The target is PAG1 protein from Curionopolis virus, and the stretch used here may be one domain of it: MKSLGDWLFQYSLDRSLFVTRMFESEEEFLDFYVDLYIACKSVNESIHVTVTRSLIDPFHVIFRIWQT

The binder is a nanobody, numbered like the target sequentially along the chain shown, and it started from this sequence: EVQLVESGGGLVQPGGSLRLSCAASGVTFYIFMMGWFRQAPGKGREFVATHKSSKYSGRTNYADSVKGRFTISRDNAGNSVYLQMNSLRAEDTAVYYCLFLEFDLSPGFSSYDYWGQGTQVTVSS

A model of the two together, with the target as the first chain:
């Protein structure tokens, strides 16, 4: 599997990426979010992460990675 | 309102040490991460180190370029973060920025990032 940094570099050129993930706990979700945030900012400070969570299952999470 | 106060930068010779500090005030939400980035002249910001919440293990991560030389730590209250920099090299010359990331887990999800103004570290003979 390519690293998060490799993914984000490739997708920063396309300026948008959607990733859907299921988590087992709040800790797992927050841990992943922080790692993703750091990876994005390590590639380019203009890369952003937007989170959308299911109303029924808040650990069914959609991440949008995009660049201004 | 959250405010960050950075200190500890300066001029040092190669092989020397410095300790950076960053104190956060006005915290109102769950704190998950504090950390450091740096920016050398003409380059983008580079990840240095992070310290995640003690509630969830207190994990630390480092950029490969600083492993074994830099140590991140937090105080008991978790509102201050420190970067002990040893065996400094010329390539460590940069403005160092404190990063503070907190979350609001109310019905949705909101994250808030705060960046310090930066503190200059210069490693030169």
């Amino acid at each position: 599997m390519k690293s998060l940094g490799d993914w984000l570099f490739q997708y920063s050129l396309d300026r948008s990426l959607f990733v859907t993930r299921m988590f087992e706990s709040e800790e797992e979700f927050l841990d992943f979010y922080v790692d993703l945030y750091i990876a994005c900012k390590s590639v380019n400070e203009s890369i952003h992460v937007t989170v959308t969570r299911s109303l029924i299952d808040p650990f069914h999470v959609i991440f949008r990675i995009w660049q201004t | 309102e959250v405010q960050l106060v950075e200190s500890g930068g300066g001029l040092v010779q190669p092989g020397g040490s410095l300790r950076l500090s960053c104190a956060a005030s006005g915290v109102t939400f769950y704190i998950f991460m504090m950390g450091w980035f740096r920016q050398a002249p003409g380059k983008g910001r580079e990840f240095v180190a992070t310290h995640k919440s003690s509630k969830y293990s207190g994990r630390t991560n480092y950029a490969d370029s600083v492993k074994g030389r830099f140590t991140i730590s937090r105080d008991n209250a978790g509102n201050s973060v420190y970067l002990q920099m040893n065996s400094l090299r010329a390539e460590d010359t940069a403005v160092y920025y404190c990063l503070f990331l907190e979350f609001d887990l109310s019905p949705g999800f909101s994250s808030y990032d705060y960046w310090g103004q930066g503190t200059q570290v210069t490693v030169s003979s």

Every structure and outcome below was computed, by comparing how a structure prediction model rated the interfaces, and none was measured, so whether any of these designs really binds is unknown.

The first trial took the starting design as the baseline and changed Y to D at position 56, in the second binding loop (CDR2). For this substitution, the model expected binding to fall. Y56 had hydrogen-bonded to the target's E26 and rested against E27; D56 kept no steady contact. The likely reason is charge: an acidic side chain is poorly suited to a spot beside two target glutamates. Y56 stayed.

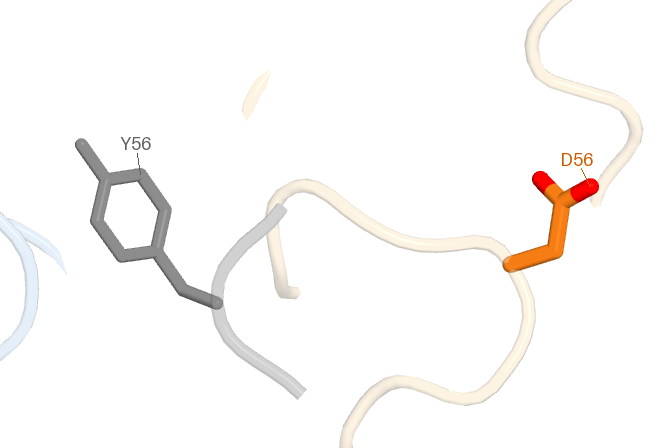
Y to D at position 56, with the old side chain in gray and the new one in orange; no target residue (these would be blue) is close enough to be drawn. Each close-up shows one of several predicted models, with close polar atoms joined by dashes; the text counts only contacts that most of the models share.

The second trial changed M to A at position 33, in CDR1. Scoring this substitution suggested better binding to the target. M33 had touched the target's V34 and I38, and the smaller A33 kept only V34. Nearby, the binder's L99 gained contact with Y37, L101 with V34 and F109 with L30, while Y56 lost its hydrogen bond to E26. Those new apolar contacts may have outweighed the losses, but the contacts alone don't settle it. A33 joined the baseline.

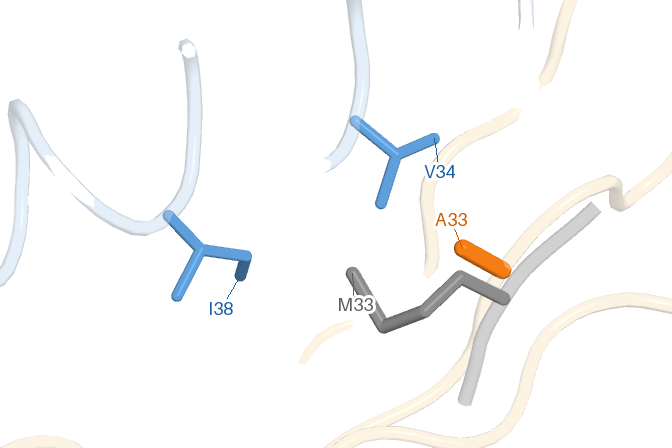
M to A at position 33, with the target's V34 and I38.

Four substitutions were evaluated together in the third trial: Y to H at position 56 and, in CDR3, F to R at 103, S to D at 111 and D to P at 113. The resulting binder was predicted to be a far looser one than the baseline. F103 had sat against the target's L30, Y33 and V34, and R103 kept only L30. S111 and D113 had hydrogen-bonded to Y33 and Y37, and both bonds disappeared. H56 kept only a marginal contact with E27. Putting a charged side chain among apolar neighbors probably hurt at 103, though the trial can't divide the blame. The baseline was unchanged.

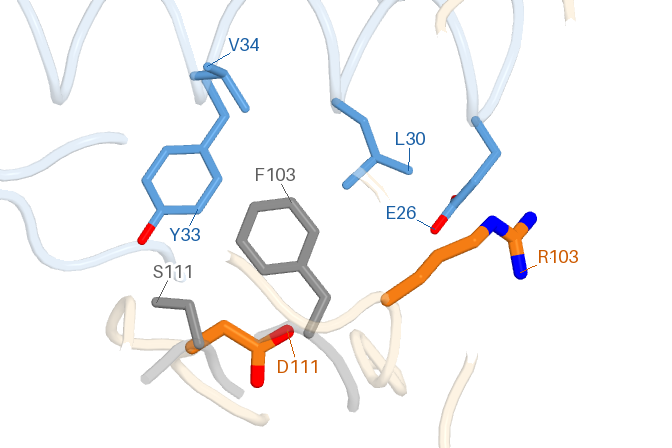
F to R at position 103 and S to D at position 111, with the target's E26, L30, Y33 and V34.

The fourth trial combined S to T at position 57 in CDR2 with L to Y at 101, F to V at 103 and S to N at 111 in CDR3. For this set, the model expected binding to fall a long way. In the baseline, L101 touched the target's V34 and Y37, F103 covered L30, Y33 and V34, and S111 hydrogen-bonded to Y33; S57 contributed almost nothing. The model could not place the new binder dependably, so its contacts can't be read and no single substitution can be blamed. None was kept.

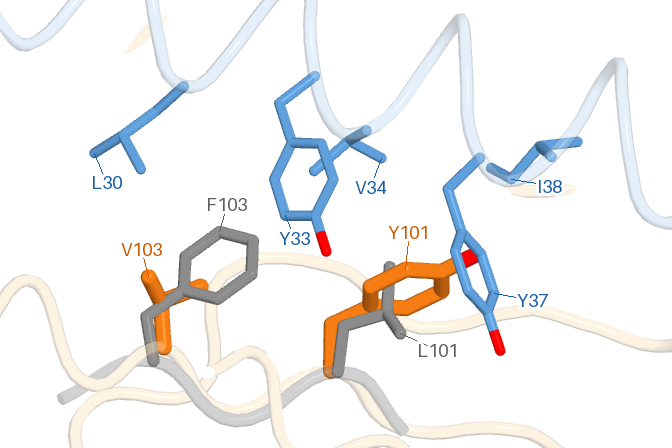
L to Y at position 101 and F to V at position 103, with the target's L30, Y33, V34, Y37 and I38.

The fifth trial paired Y to W at position 30, in CDR1, with S to V at position 111, in CDR3. Scoring the pair suggested better binding to the target. Y30 had made no steady contact, whereas W30 lay against the target's L30. V111 gave up the hydrogen bond from S111 to Y33 but kept contact with that ring and added F29. Extra apolar contact is a plausible reason, since it appeared at both positions, although the two were not separated. W30 and V111 both entered the baseline.

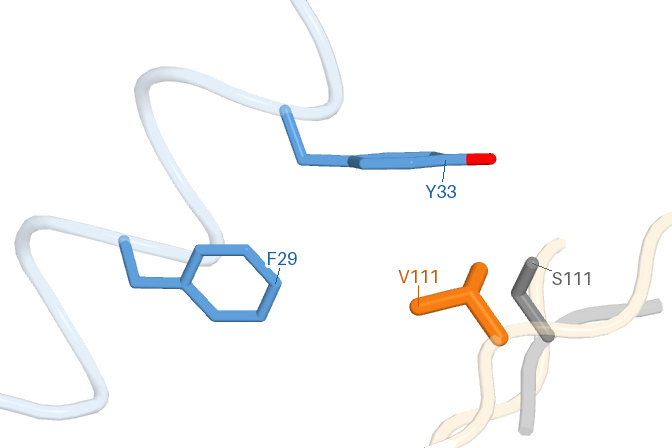
S to V at position 111, with the target's F29 and Y33.

In the sixth trial, K to R at position 52, in CDR2, was evaluated, and the resulting binder was predicted to be about as tight as the baseline. K52 formed salt bridges with the target's D31 and D35 and touched V34. R52 did all of this and added a side-chain hydrogen bond to the backbone of D31, while A33 lost its contact with V34. Both side chains are positively charged, which probably explains why either suited this acidic pair. K52 remained for the time being.

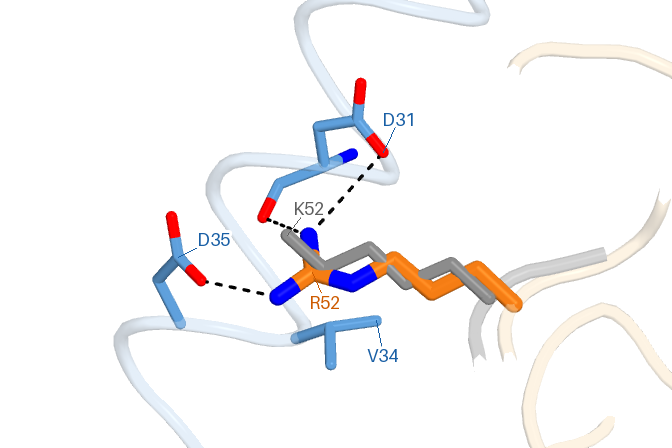
K to R at position 52, with the target's D31, V34 and D35.

The seventh trial changed F to G at position 103, in CDR3. For this substitution, the model expected binding to fall. F103 had by now been lying against the target's E26 and L30, and G103, with no side chain, reached neither. R45 gained a salt bridge with E45 and L105 a contact with L30, but these did not make up the difference. The simplest inference is that the lost aromatic bulk mattered. F103 stayed.

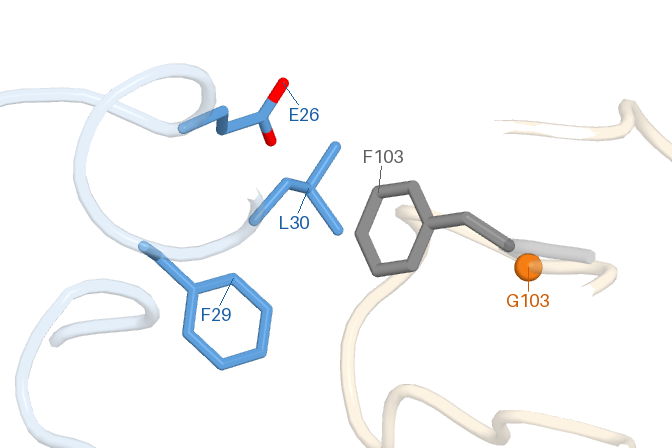
F to G at position 103, with the target's E26, F29 and L30.

The eighth trial changed V to T at position 111. Scoring this substitution suggested much poorer binding to the target. T111 hydrogen-bonded to the target's Y33 and still touched its ring, but the contact V111 had made with F29 was gone, and L101 also let go of Y33. T is close to V in size but more polar, so an apolar side chain seems to suit this spot better, even at the cost of a hydrogen bond. V111 stayed.

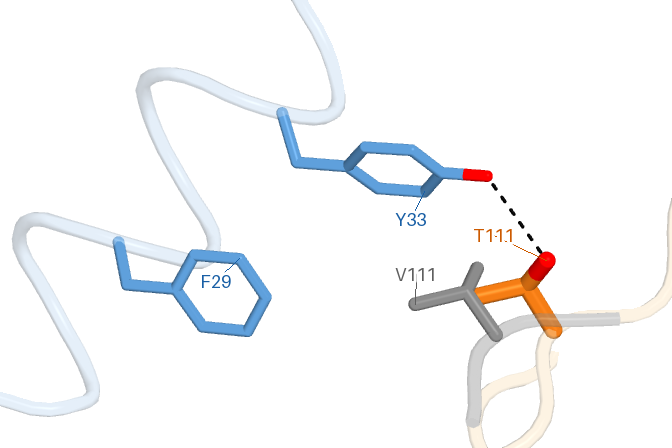
V to T at position 111, with the target's F29 and Y33.

The ninth trial tested the same position with V to A at 111, and the resulting binder was predicted to be looser than the baseline. A111 is apolar but smaller; like T111, it kept the target's Y33 and lost F29, and L101 again lost Y33. Here the shortfall was probably one of size. V111 stayed once more.

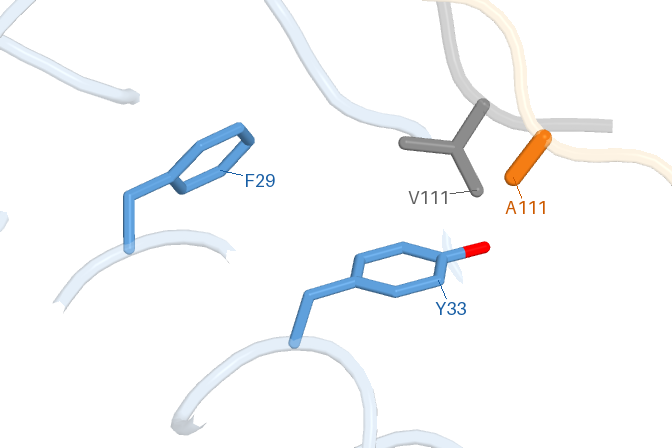
V to A at position 111, with the target's F29 and Y33.

The tenth trial changed T to E at position 50, in CDR2. For this substitution, the model expected binding to fall. T50 had rested against the target's I38. E50 lost that contact and brought a negative charge close to D35, so repulsion between like charges is the likely cause. A salt bridge gained between R45 and E45 did not compensate. T50 was retained.

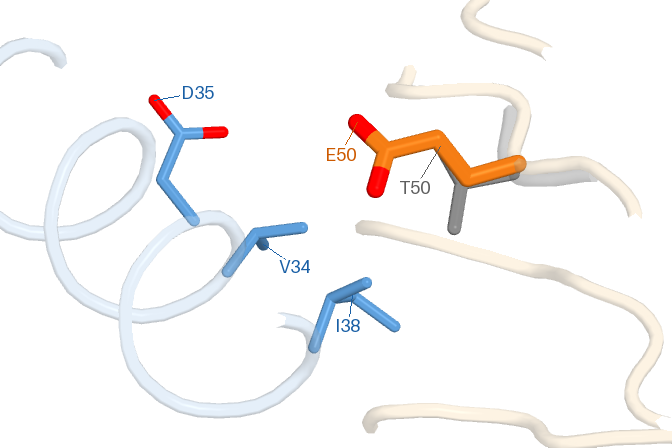
T to E at position 50, with the target's V34, D35 and I38.

The eleventh trial joined two CDR3 substitutions, F to S at position 103 and D to T at position 113. Scoring them together suggested poorer binding to the target. S103 kept the target's L30 but not E26, and T113 still touched Y37 without the hydrogen bond D113 had made to it. Less apolar bulk at 103 and a missing polar link at 113 could each have contributed, and this trial can't say how much. Neither was carried forward.

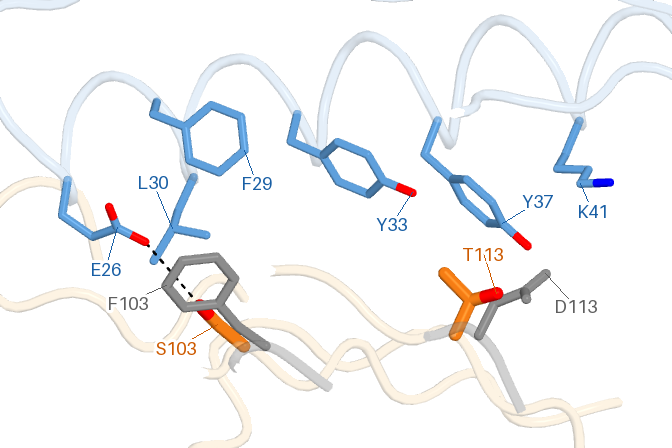
F to S at position 103 and D to T at position 113, with the target's E26, F29, L30, Y33, Y37 and K41.

The twelfth trial isolated position 113, changing D to G, and the resulting binder was predicted to be looser than the baseline. D113 had both hydrogen-bonded to the target's Y37 and rested against it; G113 hardly reached that residue. With no side chain there is nothing to make the bond, which probably accounts for the drop. D113 stayed.

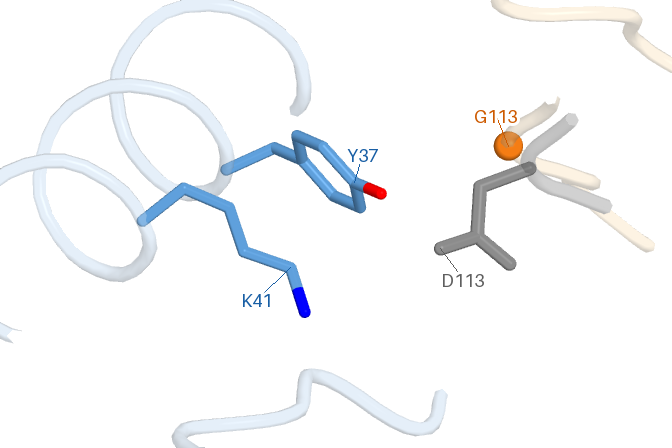
D to G at position 113, with the target's Y37 and K41.

The thirteenth trial changed F to D at position 32, in CDR1. For this substitution, the model expected binding to fall sharply. F32 had covered the target's L30, Y33 and V34, and D32 held none of them. W30 also came away from L30, L99 from Y37 and L101 from Y33, while F103 and L105 picked up some contacts. A small acid is a poor replacement for an aromatic ring on an apolar patch, and the acidic D31 nearby may have made matters worse. F32 stayed.

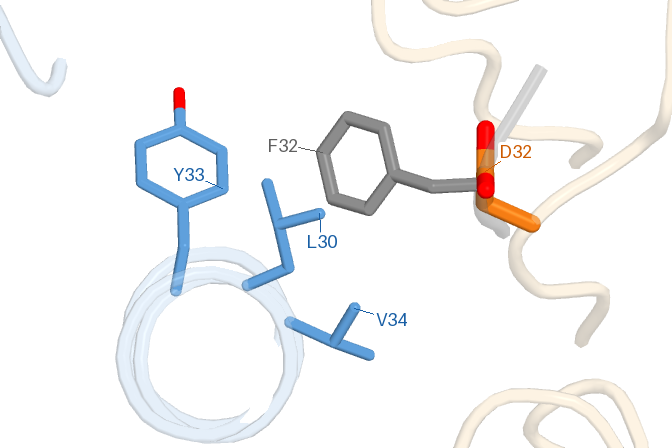
F to D at position 32, with the target's L30, Y33 and V34.

The fourteenth trial made four substitutions: K to R at positions 52 and 55 in CDR2, and L to S at 105 and F to W at 109 in CDR3. Scoring the set suggested better binding to the target. F109 had touched the target's F29 and R53, and the larger W109 reached E26 and V61 as well. R52 kept its salt bridges with D31 and D35, R55 made no steady contact, and S105 all but gave up E26. Because K to R at 52 had made little difference alone, the broader reach of W109 is a reasonable explanation, though an unisolated one. All four entered the baseline.

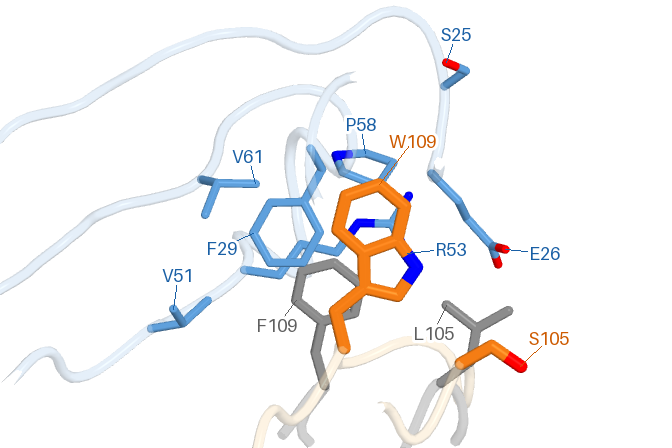
F to W at position 109 and L to S at position 105, with the target's S25, E26, F29, V51, R53, P58 and V61.

In the fifteenth trial, F to D at position 32, Y to R at 56, L to F at 99 and D to F at 113 were evaluated together, and the resulting binder was predicted to be far looser than the baseline. R56 formed salt bridges with the target's E27 and D31, but D32 kept only L30, F99 moved from Y37 to I38, and F113 lost the hydrogen bond to Y37. R52 also lost its bridge to D35. F to D at 32 had been strongly unfavorable alone, so it probably weighed here too; the other three remain unresolved. The baseline stood.

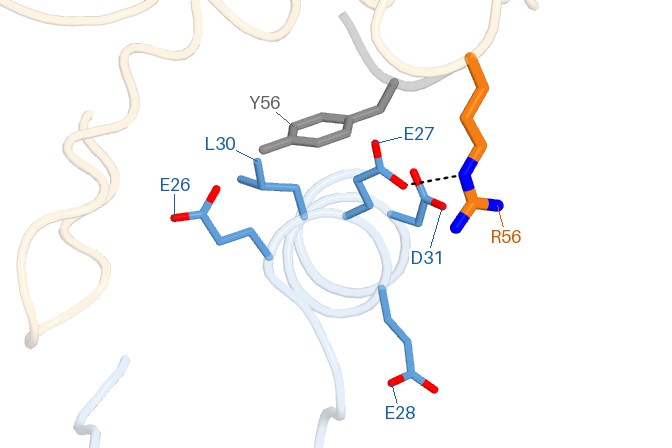
Y to R at position 56, with the target's E26, E27, E28, L30 and D31.

The sixteenth trial combined Y to I at position 56 with L to R at 99, W to K at 109 and V to A at 111. For this set, the model expected binding to fall heavily. The baseline side chains had touched E26, E27 and L30 from 56, Y37 from 99, E26, F29, R53 and V61 from 109, and F29 and Y33 from 111. No trustworthy arrangement emerged for the new binder, so its contacts explain nothing. V to A at 111 had already looked unfavorable alone, but the rest can't be separated. None was adopted.

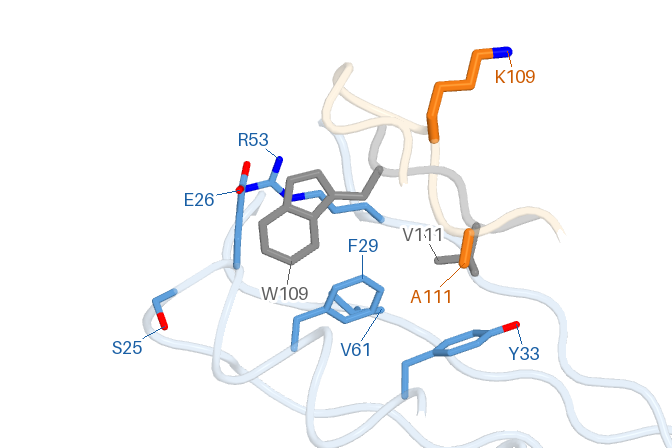
W to K at position 109 and V to A at position 111, laid onto the earlier design's pose, with the target's S25, E26, F29, Y33, R53 and V61.

The seventeenth trial changed Y to N at position 56. Scoring this substitution suggested essentially unchanged binding to the target. Y56 had hydrogen-bonded to E26 and touched E27 and L30; N56 kept L30 and hydrogen-bonded to D31 instead. N is polar but uncharged, so it may avoid the repulsion suspected for D at this position. With no predicted gain, Y56 was kept.

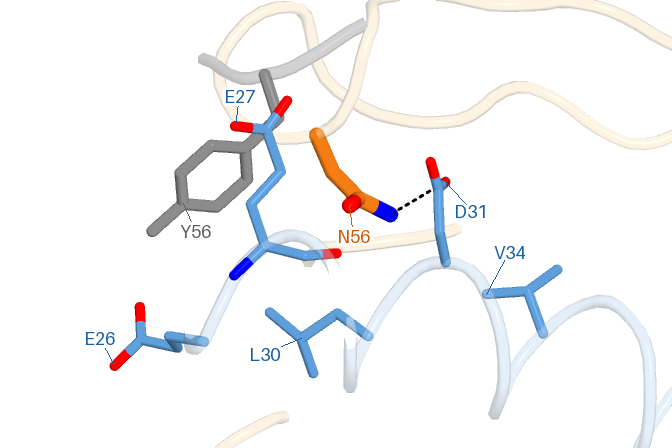
Y to N at position 56, with the target's E26, E27, L30, D31 and V34.

The best design overall was therefore the one set in the fourteenth trial, carrying W30, A33, R52, R55, S105, W109 and V111, and it was predicted to bind far better than the start: EVQLVESGGGLVQPGGSLRLSCAASGVTFWIFAMGWFRQAPGKGREFVATHRSSRYSGRTNYADSVKGRFTISRDNAGNSVYLQMNSLRAEDTAVYYCLFLEFDSSPGWSVYDYWGQGTQVTVSS

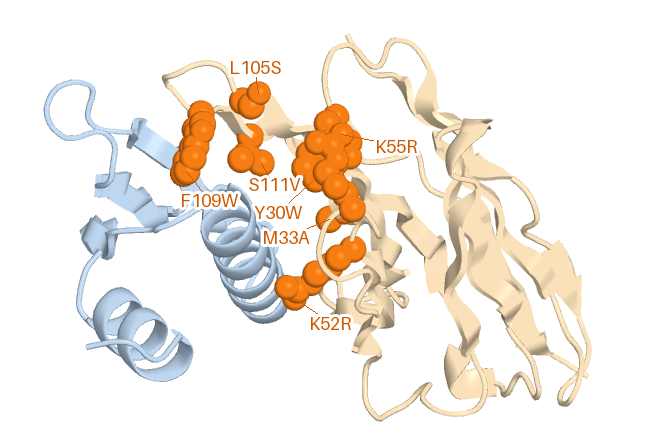
The whole final complex, with the target in pale blue, the binder in pale orange and the side chains that differ from the start as orange spheres.

What the predictions favor for this target is a broad apolar surface framed by a few well-placed polar contacts. The target's F29, L30, Y33, V34, Y37 and I38 call for apolar side chains from the binder. Aromatic rings at 32 and 103 are favored; D at 32 and G at 103 were each unfavorable alone, while R, V and S at 103 were tried only in company. V at 111 is favored over both the smaller A and the more polar T. W at 30 and W at 109 came with gains, but alongside other substitutions, so their own shares are uncertain. A at 33 was favored alone, a reminder that a larger side chain isn't always better.

The target's acids set the charge rules. Position 52 wants a positive charge facing D31 and D35, and K or R serves about equally. Acids are best avoided at 50, near D35, and at 56, near E26 and E27, where Y or the uncharged N is favored. Position 113 is the exception: D is favored there for its hydrogen bond to the target's Y37, and G was unfavorable alone. Finally, a new hydrogen bond or salt bridge is not enough by itself: T at 111 gained one, and the set with R at 56 gained two bridges, yet both were predicted to bind far worse.